The target is a thiamine-binding protein domain-containing protein from Hyphomicrobiales: MRVSADLCIVPMGVGPSVSPYVREIKGIIESSGLTATMHPNGTNIEGELSEICALAERCEARLAELGVQRTFFTLIFSTRRDKDQSMADKLAAVS

The starting design is an 84-residue minibinder: GLRAEQRENGGLMLLIEMDDDNPATDEELESALRVLRSFYDSLADAYDEAAAEGDESDMAHLEMHMGKVSAIIEFIEDELAARQ

Here is the predicted structure of the unmutated complex.
Amino acid sequence: MRVSADLCIVPMGVGPSVSPYVREIKGIIESSGLTATMHPNGTNIEGELSEICALAERCEARLAELGVQRTFFTLIFSTRRDKDQSMADKLAAVS
Amino acid sequence: GLRAEQRENGGLMLLIEMDDDNPATDEELESALRVLRSFYDSLADAYDEAAAEGDESDMAHLEMHMGKVSAIIEFIEDELAARQ
Repeated sequence: MRVSADLCIVPMGVGPSVSPYVREIKGIIESSGLTATMHPNGTNIEGELSEICALAERCEARLAELGVQRTFFTLIFSTRRDKDQSMADKLAAVS
Repeated sequence: GLRAEQRENGGLMLLIEMDDDNPATDEELESALRVLRSFYDSLADAYDEAAAEGDESDMAHLEMHMGKVSAIIEFIEDELAARQ
């Protein structure tokens, strides 16, 4: 099932510099082969739902390897097939 | 339809599935709200812990995530209100 999704990942307790962790996650997303567009409130990812879920789990596993003890994830996706813009895209734009 | 699910798989994950081709029922919206509010409470608890420790970096990141989740909650609350 092909979807458009918004993935937001928040590593906690890592001090004032989160850039190394964000860089690691960016690398994983870029290496996935999925179409991704990063924005200030998350990353839009297009692909098979199972692959996007596996990507999110891989990001969590990598952060755990780096010593991150608590992470919050939000994954919002739409299965709508008859329009260009999904609810996930609309919600990703809100803030 | 609309479905929300909270998973704990190394981290705390909120999954939200939207199907705009099939309007969500009132029960689906209310069920999703319960999950979303529970997830928001987890973020708020983490925010209070960060505030008690003076961890401004965590507070800022939690506040951003809380704002995103709150916007989704408000969207669903507005939809339920419109149906009454």

The site centres on a target strand running from T71 to S78. The binder lays its second strand alongside, with L12, L14, I16 and M18 making backbone hydrogen bonds. Its first helix covers target F72 with F39, L43 and A46, while its second reaches target V10, the M12–G15 loop, and M87 and L91 on a helix. All structures and binding outcomes here are computed, and none is measured.

Trial 1 evaluates D19Q, and the result is predicted to bind about as tightly as the starting design. On the binder's pairing strand, aspartate and glutamine alike only graze target T79. Binder H61 gains a contact with target V10, and binder D21 loses its salt bridge to target R80. The start remains the working design.

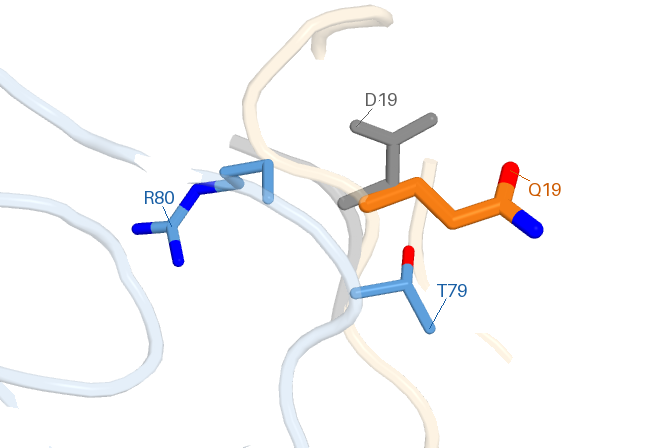
D19Q near target T79 and R80, with the old side chain in gray, the new one in orange and the target's residues in blue. Throughout, dashed lines are the polar contacts of just the one model drawn; some don't hold up in repeat predictions, and the text doesn't count them.

Per the model, trial 2's M18W/D20V/S42W/S57E probably lowers affinity. W18 still touches target M87, but loses methionine's backbone bonds to target F77 and T79. V20 leaves target R80, E57 gives up serine's hydrogen bond to target G15, and W42 settles against target F72. The binder shifts, and the loss of pairing at the strand's end may outweigh the new aromatic contact.

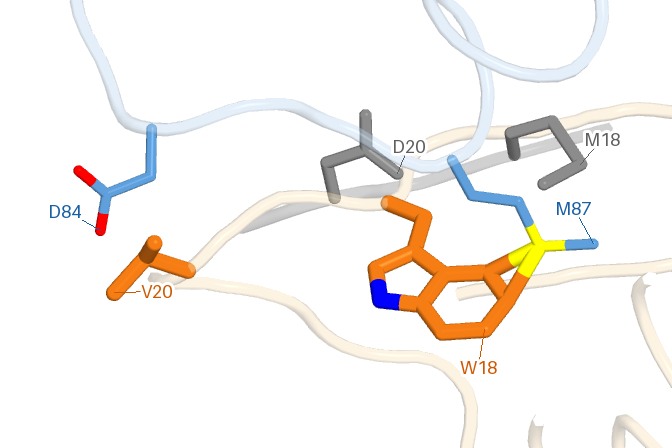
M18W and D20V with target D84 and M87, the old binder laid onto the new pose.

Trial 3 brings G10Y/M18S, and predicted binding deteriorates. The model cannot place this variant with confidence. Binder G10 is a loop residue that only brushes target E60, whereas M18 rests on target S78 and M87. Serine may be too small for that patch, or tyrosine may constrain the loop.

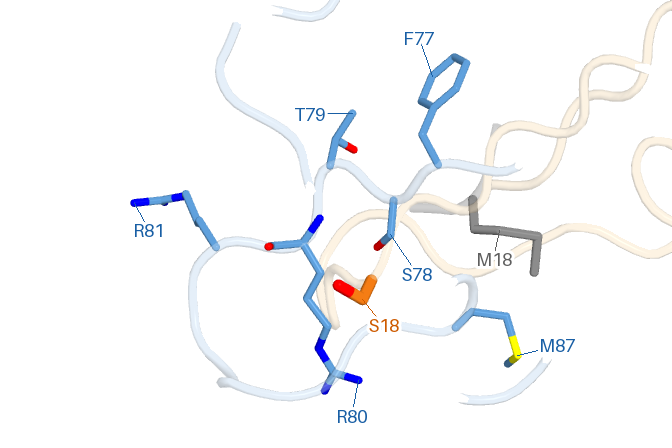
M18S laid onto the earlier design's pose, near target F77 through R81 and M87.

In trial 4, L14F/E17A/S42T/S57D yields a binder expected to be looser than the working design. Its placement is also uncertain. The changes enlarge a side chain in the middle of the pairing strand, trim one that lay on target F77, and replace the serine that bonded to target G15. Position 42 only skimmed target F72. No single change can be blamed.

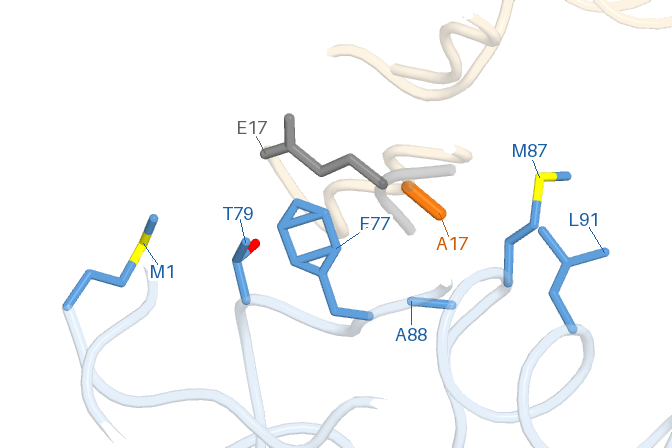
E17A with target M1, F77, T79, M87, A88 and L91.

The model suggests that trial 5's L14M/D19N/S42E/L43A weakens binding. Leucine 14 paired with both target F73 and L75, but methionine keeps only L75 as the binder shifts. A43 still meets target F72, though with a smaller side chain, and N19 and E42 contribute little contact. Poorer strand pairing is a plausible cause.

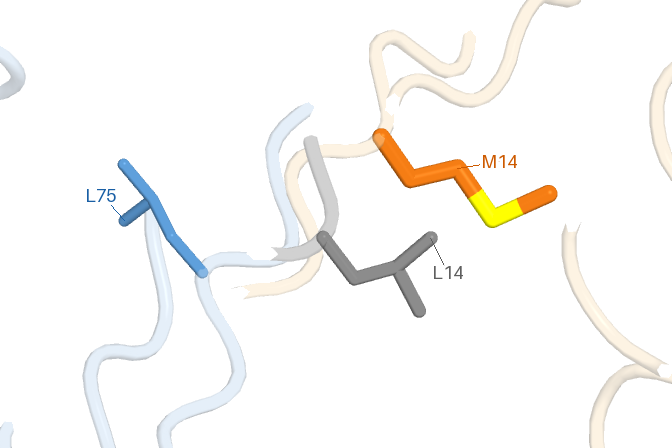
L14M beside target L75, the old binder laid onto the new pose.

Trial 6 brings L12N/D58N, and predicted binding falls sharply. No reliable arrangement emerges. Binder L12 paired with target T71 and F73 and leaned on F72. D58, on the second helix, lay against target M12 and hydrogen-bonded to the G13 backbone. Asparagine keeps aspartate's shape but removes its charge, which could weaken that bond, although the two changes are not separated here.

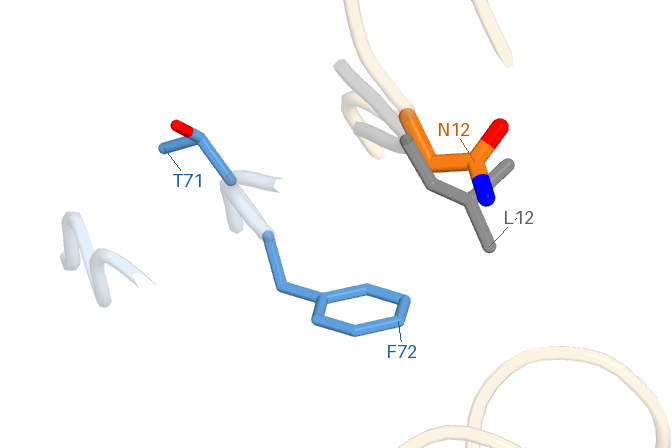
L12N beside target T71 and F72.

Trial 7 evaluates M13F/L62A, and the modelled binder is looser than the working design. Position 13 moves from target F73 to F77 as the binder slides. Leucine 62 touched both target M12 and F72, while alanine hardly reaches M12. Losing that hydrophobic bridge may let the binder slip, but the bulkier F13 could contribute too.

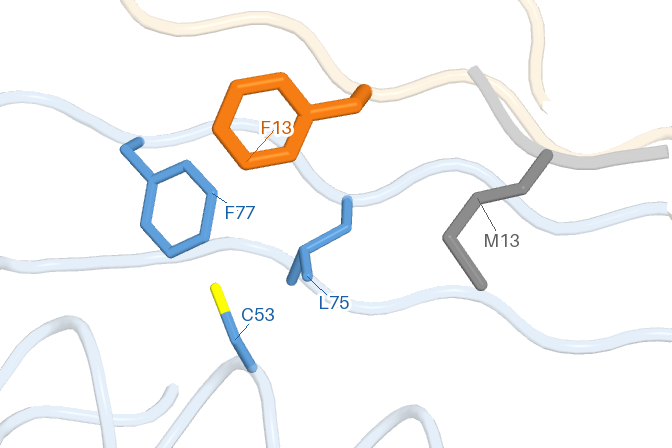
M13F with target C53, L75 and F77, the old binder laid onto the new pose.

Per the model, trial 8's L12S/M18Y/N22D/H65L probably boosts affinity. Y18 keeps methionine's backbone pairing, spreads its contacts to target F77, A88 and L91, and hydrogen-bonds to the A88 backbone. L65 retains histidine's contacts with target V10 and F72, a greasy patch suited to leucine, while binder K68 takes over the hydrogen bond to target T74. S12 preserves leucine's contacts, and position 22 stays clear of the target. Y18 and L65 are plausible contributors, though neither is tested alone. All four changes enter the working design.

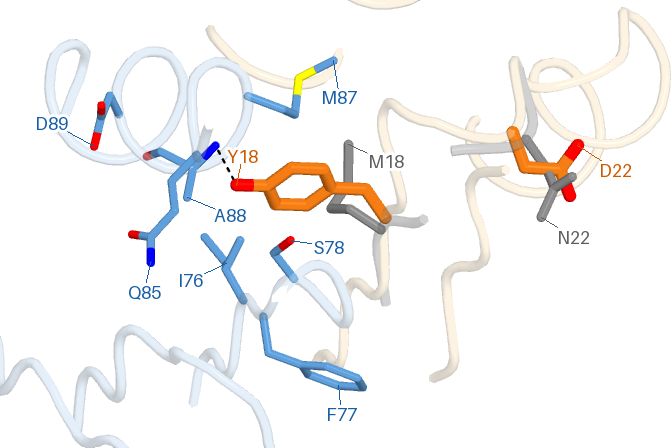
M18Y and N22D with target I76, F77, S78, Q85, M87, A88 and D89.

Trial 9 brings G10K/S42T/D58K/L65S, and predicted binding drops steeply. The model finds no dependable placement. Positions 10 and 42 had little contact to lose. However, K58 reverses the charge beside target G13, and S65 removes the leucine covering target V10 and F72. Either could plausibly undermine the second helix's hold.

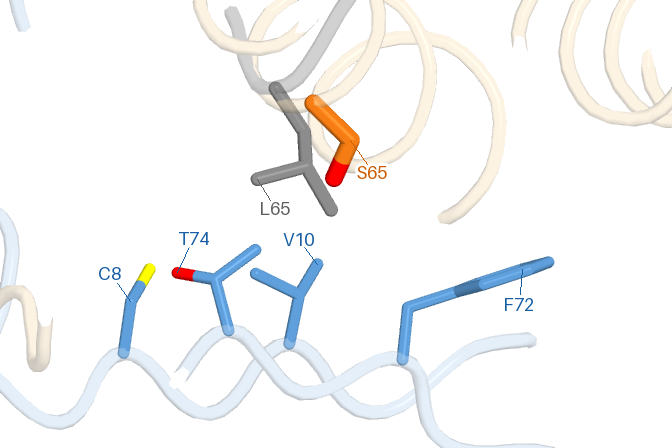
L65S laid onto the earlier design's pose, with target C8, V10, F72 and T74.

Trial 10 evaluates L14N alone, and the binder is expected to be far looser. Leucine paired with target F73 and L75 and rested against T74, while the asparagine variant has no trustworthy pose. Asparagine is polar and a poor strand former, so it may destabilize the pairing. The earlier losses with phenylalanine and methionine, though confounded, suggest that leucine's shape also matters.

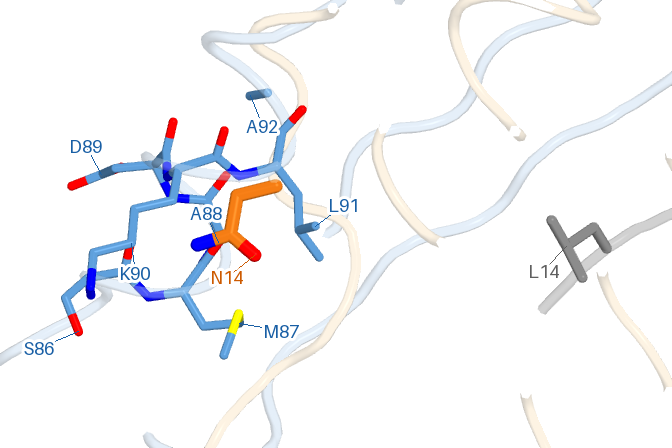
L14N laid onto the earlier design's pose, with target S86 through A92.

According to the model, trial 11's I16M/D58Q probably lowers affinity a great deal. Again the complex is uncertain. Isoleucine 16 paired with target L75 and F77 and touched I76, and its branched side chain favors a strand more than methionine does. Glutamine lengthens and neutralizes position 58 beside target M12 and G13. Either change could be responsible.

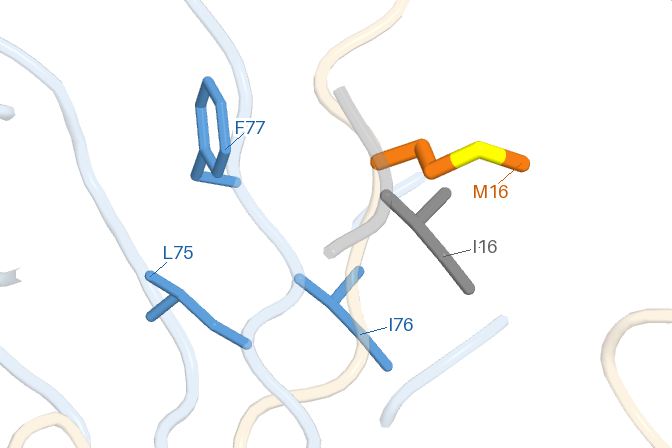
I16M laid onto the earlier design's pose, with target L75, I76 and F77.

Trial 12 brings L65K, and predicted binding deteriorates badly. Lysine touches target C8 and hydrogen-bonds to T74, but abandons leucine's contacts with V10 and F72. Binder K68 also loses its own bond to T74. The likely lesson is that a charged side chain and a hydrogen bond cannot replace cover over this hydrophobic patch.

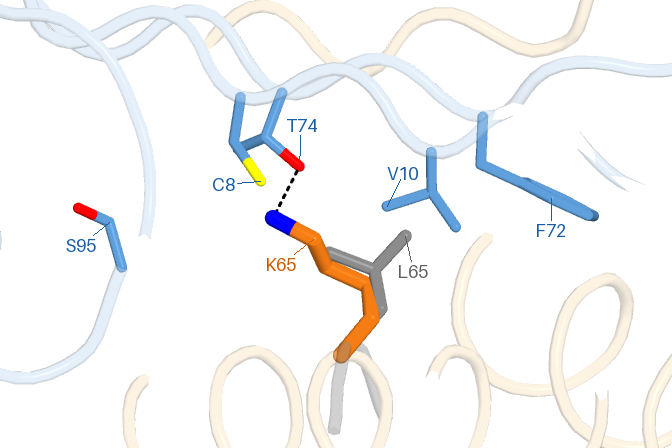
L65K with target C8, V10, F72, T74 and S95.

Trial 13 evaluates D58W, and the resulting binder is predicted to be much looser. Tryptophan spreads over target V10, P11, M12, V14 and V18 and bonds to the G15 backbone. Aspartate's bond to target G13 disappears, as do binder S57's contacts with G15. A broader footprint evidently need not help. Every replacement of D58 so far appears in a large loss, suggesting that this loop prefers a short, negatively charged partner.

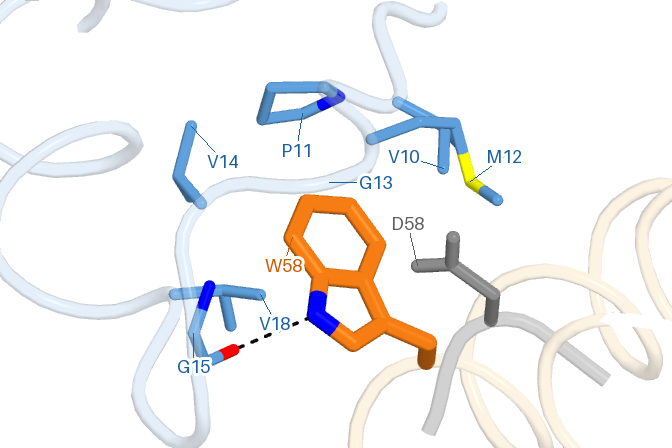
D58W with target V10 through G15 and V18.

Per the model, trial 14's E17F/D20N probably raises affinity. Glutamate 17 lay against target F77 and T79. Phenylalanine keeps F77 and adds target M1 and L49, nonpolar neighbors that should suit a ring better than a carboxylate. N20 exchanges contacts with target S86 and M87 for a backbone bond to T79, while binder Y18 loses some of its contacts. The credit is shared, and both changes join the working design.

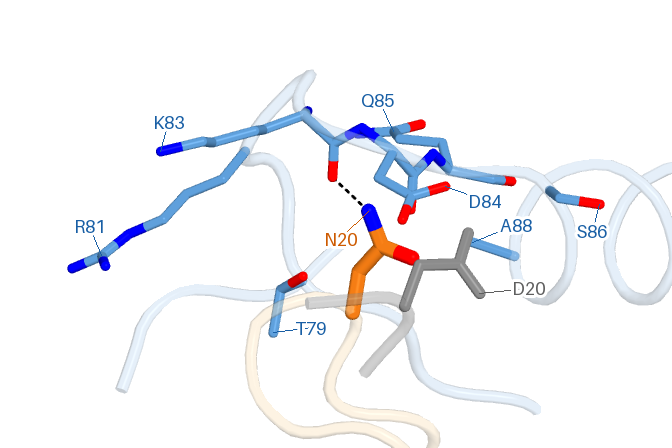
D20N with target T79, R81, K83 through S86, and A88.

Trial 15 brings H61R/I72L, and predicted binding holds steady. On the second helix, R61 keeps histidine's contact with target V10 and adds a bond to the G15 backbone. L72 loses isoleucine's contacts with target L91 and V94 and only grazes I76 and M87. The effects may cancel, or both may be small. Neither change is kept.

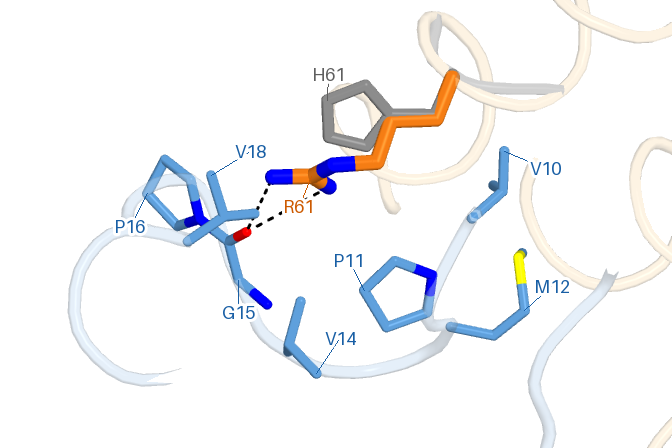
H61R with target V10, P11, M12, V14, G15, P16 and V18.

Trial 16 evaluates S57H, and the binder is expected to be about as tight as the working design. Serine skims target G15 and P16, and histidine sits more fully against them. Extra contact at this edge of the site seems to add little, so serine stays.

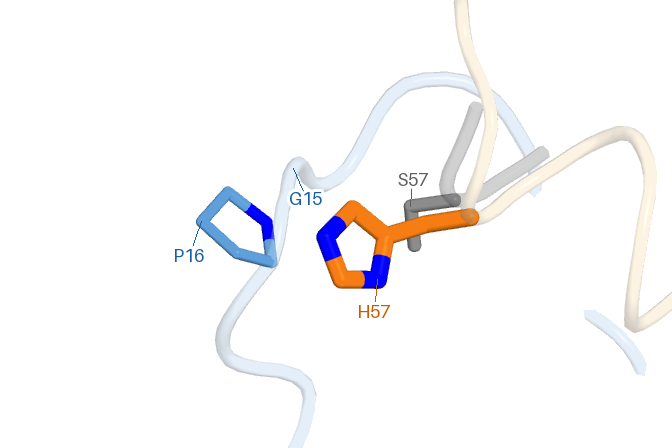
S57H beside target G15 and P16.

In trial 17, the model suggests that D19Q strengthens binding. Aspartate only leaned on target T79. Glutamine makes backbone bonds with target F77, S78 and T79 and rests against R80. The pairing slides by one residue, so binder positions 13, 15, 17 and 19 take the places of 12, 14, 16 and 18, and S12 now bonds to target E60. Glutamine suits a strand better than aspartate, but the same change was neutral in trial 1, so its benefit probably depends on the changes adopted since. It enters the working design.

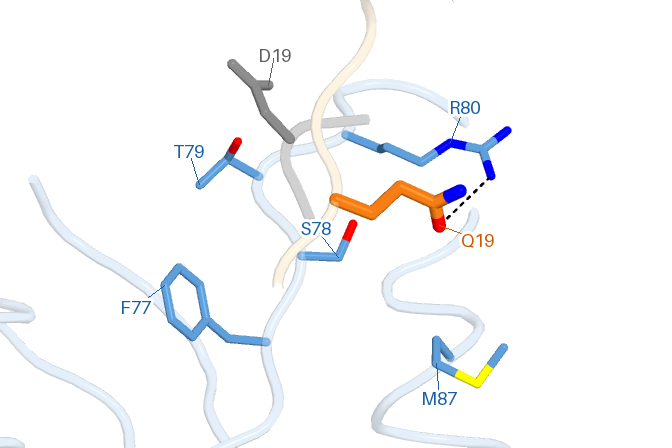
D19Q with target F77, S78, T79, R80 and M87.

Trial 18 brings M13K/M64A, and predicted binding is essentially unchanged. K13 preserves methionine's backbone bonds to target T71 and F73 and its contact with F72, perhaps because lysine also has a long nonpolar stem. A64 gives up methionine's contacts with target C8 and N41 at no apparent net cost. Neither change is kept.

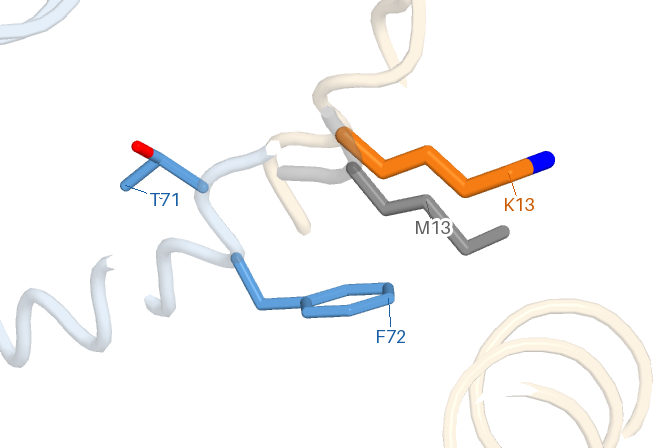
M13K beside target T71 and F72.

The best design overall comes from trial 17 and carries L12S/E17F/M18Y/D19Q/D20N/N22D/H65L. It is predicted to bind far better than the start, with a confidently modelled interface.

Its sequence is: GLRAEQRENGGSMLLIFYQNDDPATDEELESALRVLRSFYDSLADAYDEAAAEGDESDMAHLEMLMGKVSAIIEFIEDELAARQ

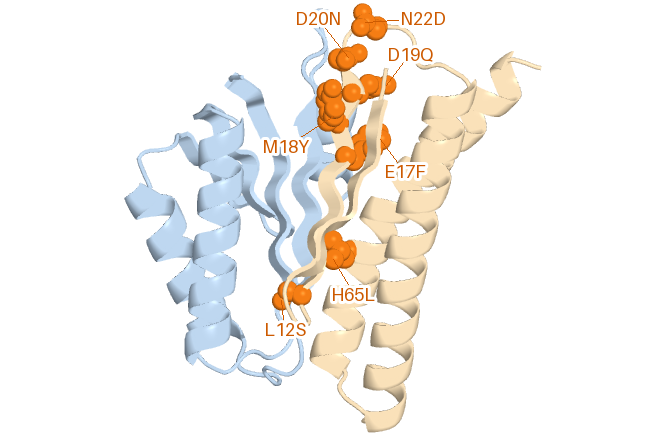
The whole final complex, with the target in pale blue, the binder in pale orange and the side chains that differ from the start as orange spheres.

The predictions favor, first, a binder strand that pairs continuously with target T71 through T79. In the best design, binder M13, L15, F17 and Q19 supply that backbone pairing. They also favor leucine at binder position 14, and the improved designs carry aromatic rings at 17 and 18, next to target I76 and F77, although those rings arrived alongside other changes.

Around the strand, the predictions favor hydrophobic cover. Binder F39, L43, A46 and L62 surround target F72, L65 covers target C8, V10 and T74, and I72 and F75 meet target L91 and M87. Charged residues take the margins, with binder E49 pairing with target R70 and binder K68 with target D6. Binder position 58 is best left as aspartate, against target M12 and the G13 backbone.

The clearest things to avoid, each a large predicted loss by itself, are asparagine at binder position 14, tryptophan at 58 and lysine at 65. Binder positions 57, 61 and 64 appear more forgiving. Since the strand can change register, a change that looks neutral in one design is worth trying again once its neighbors have changed.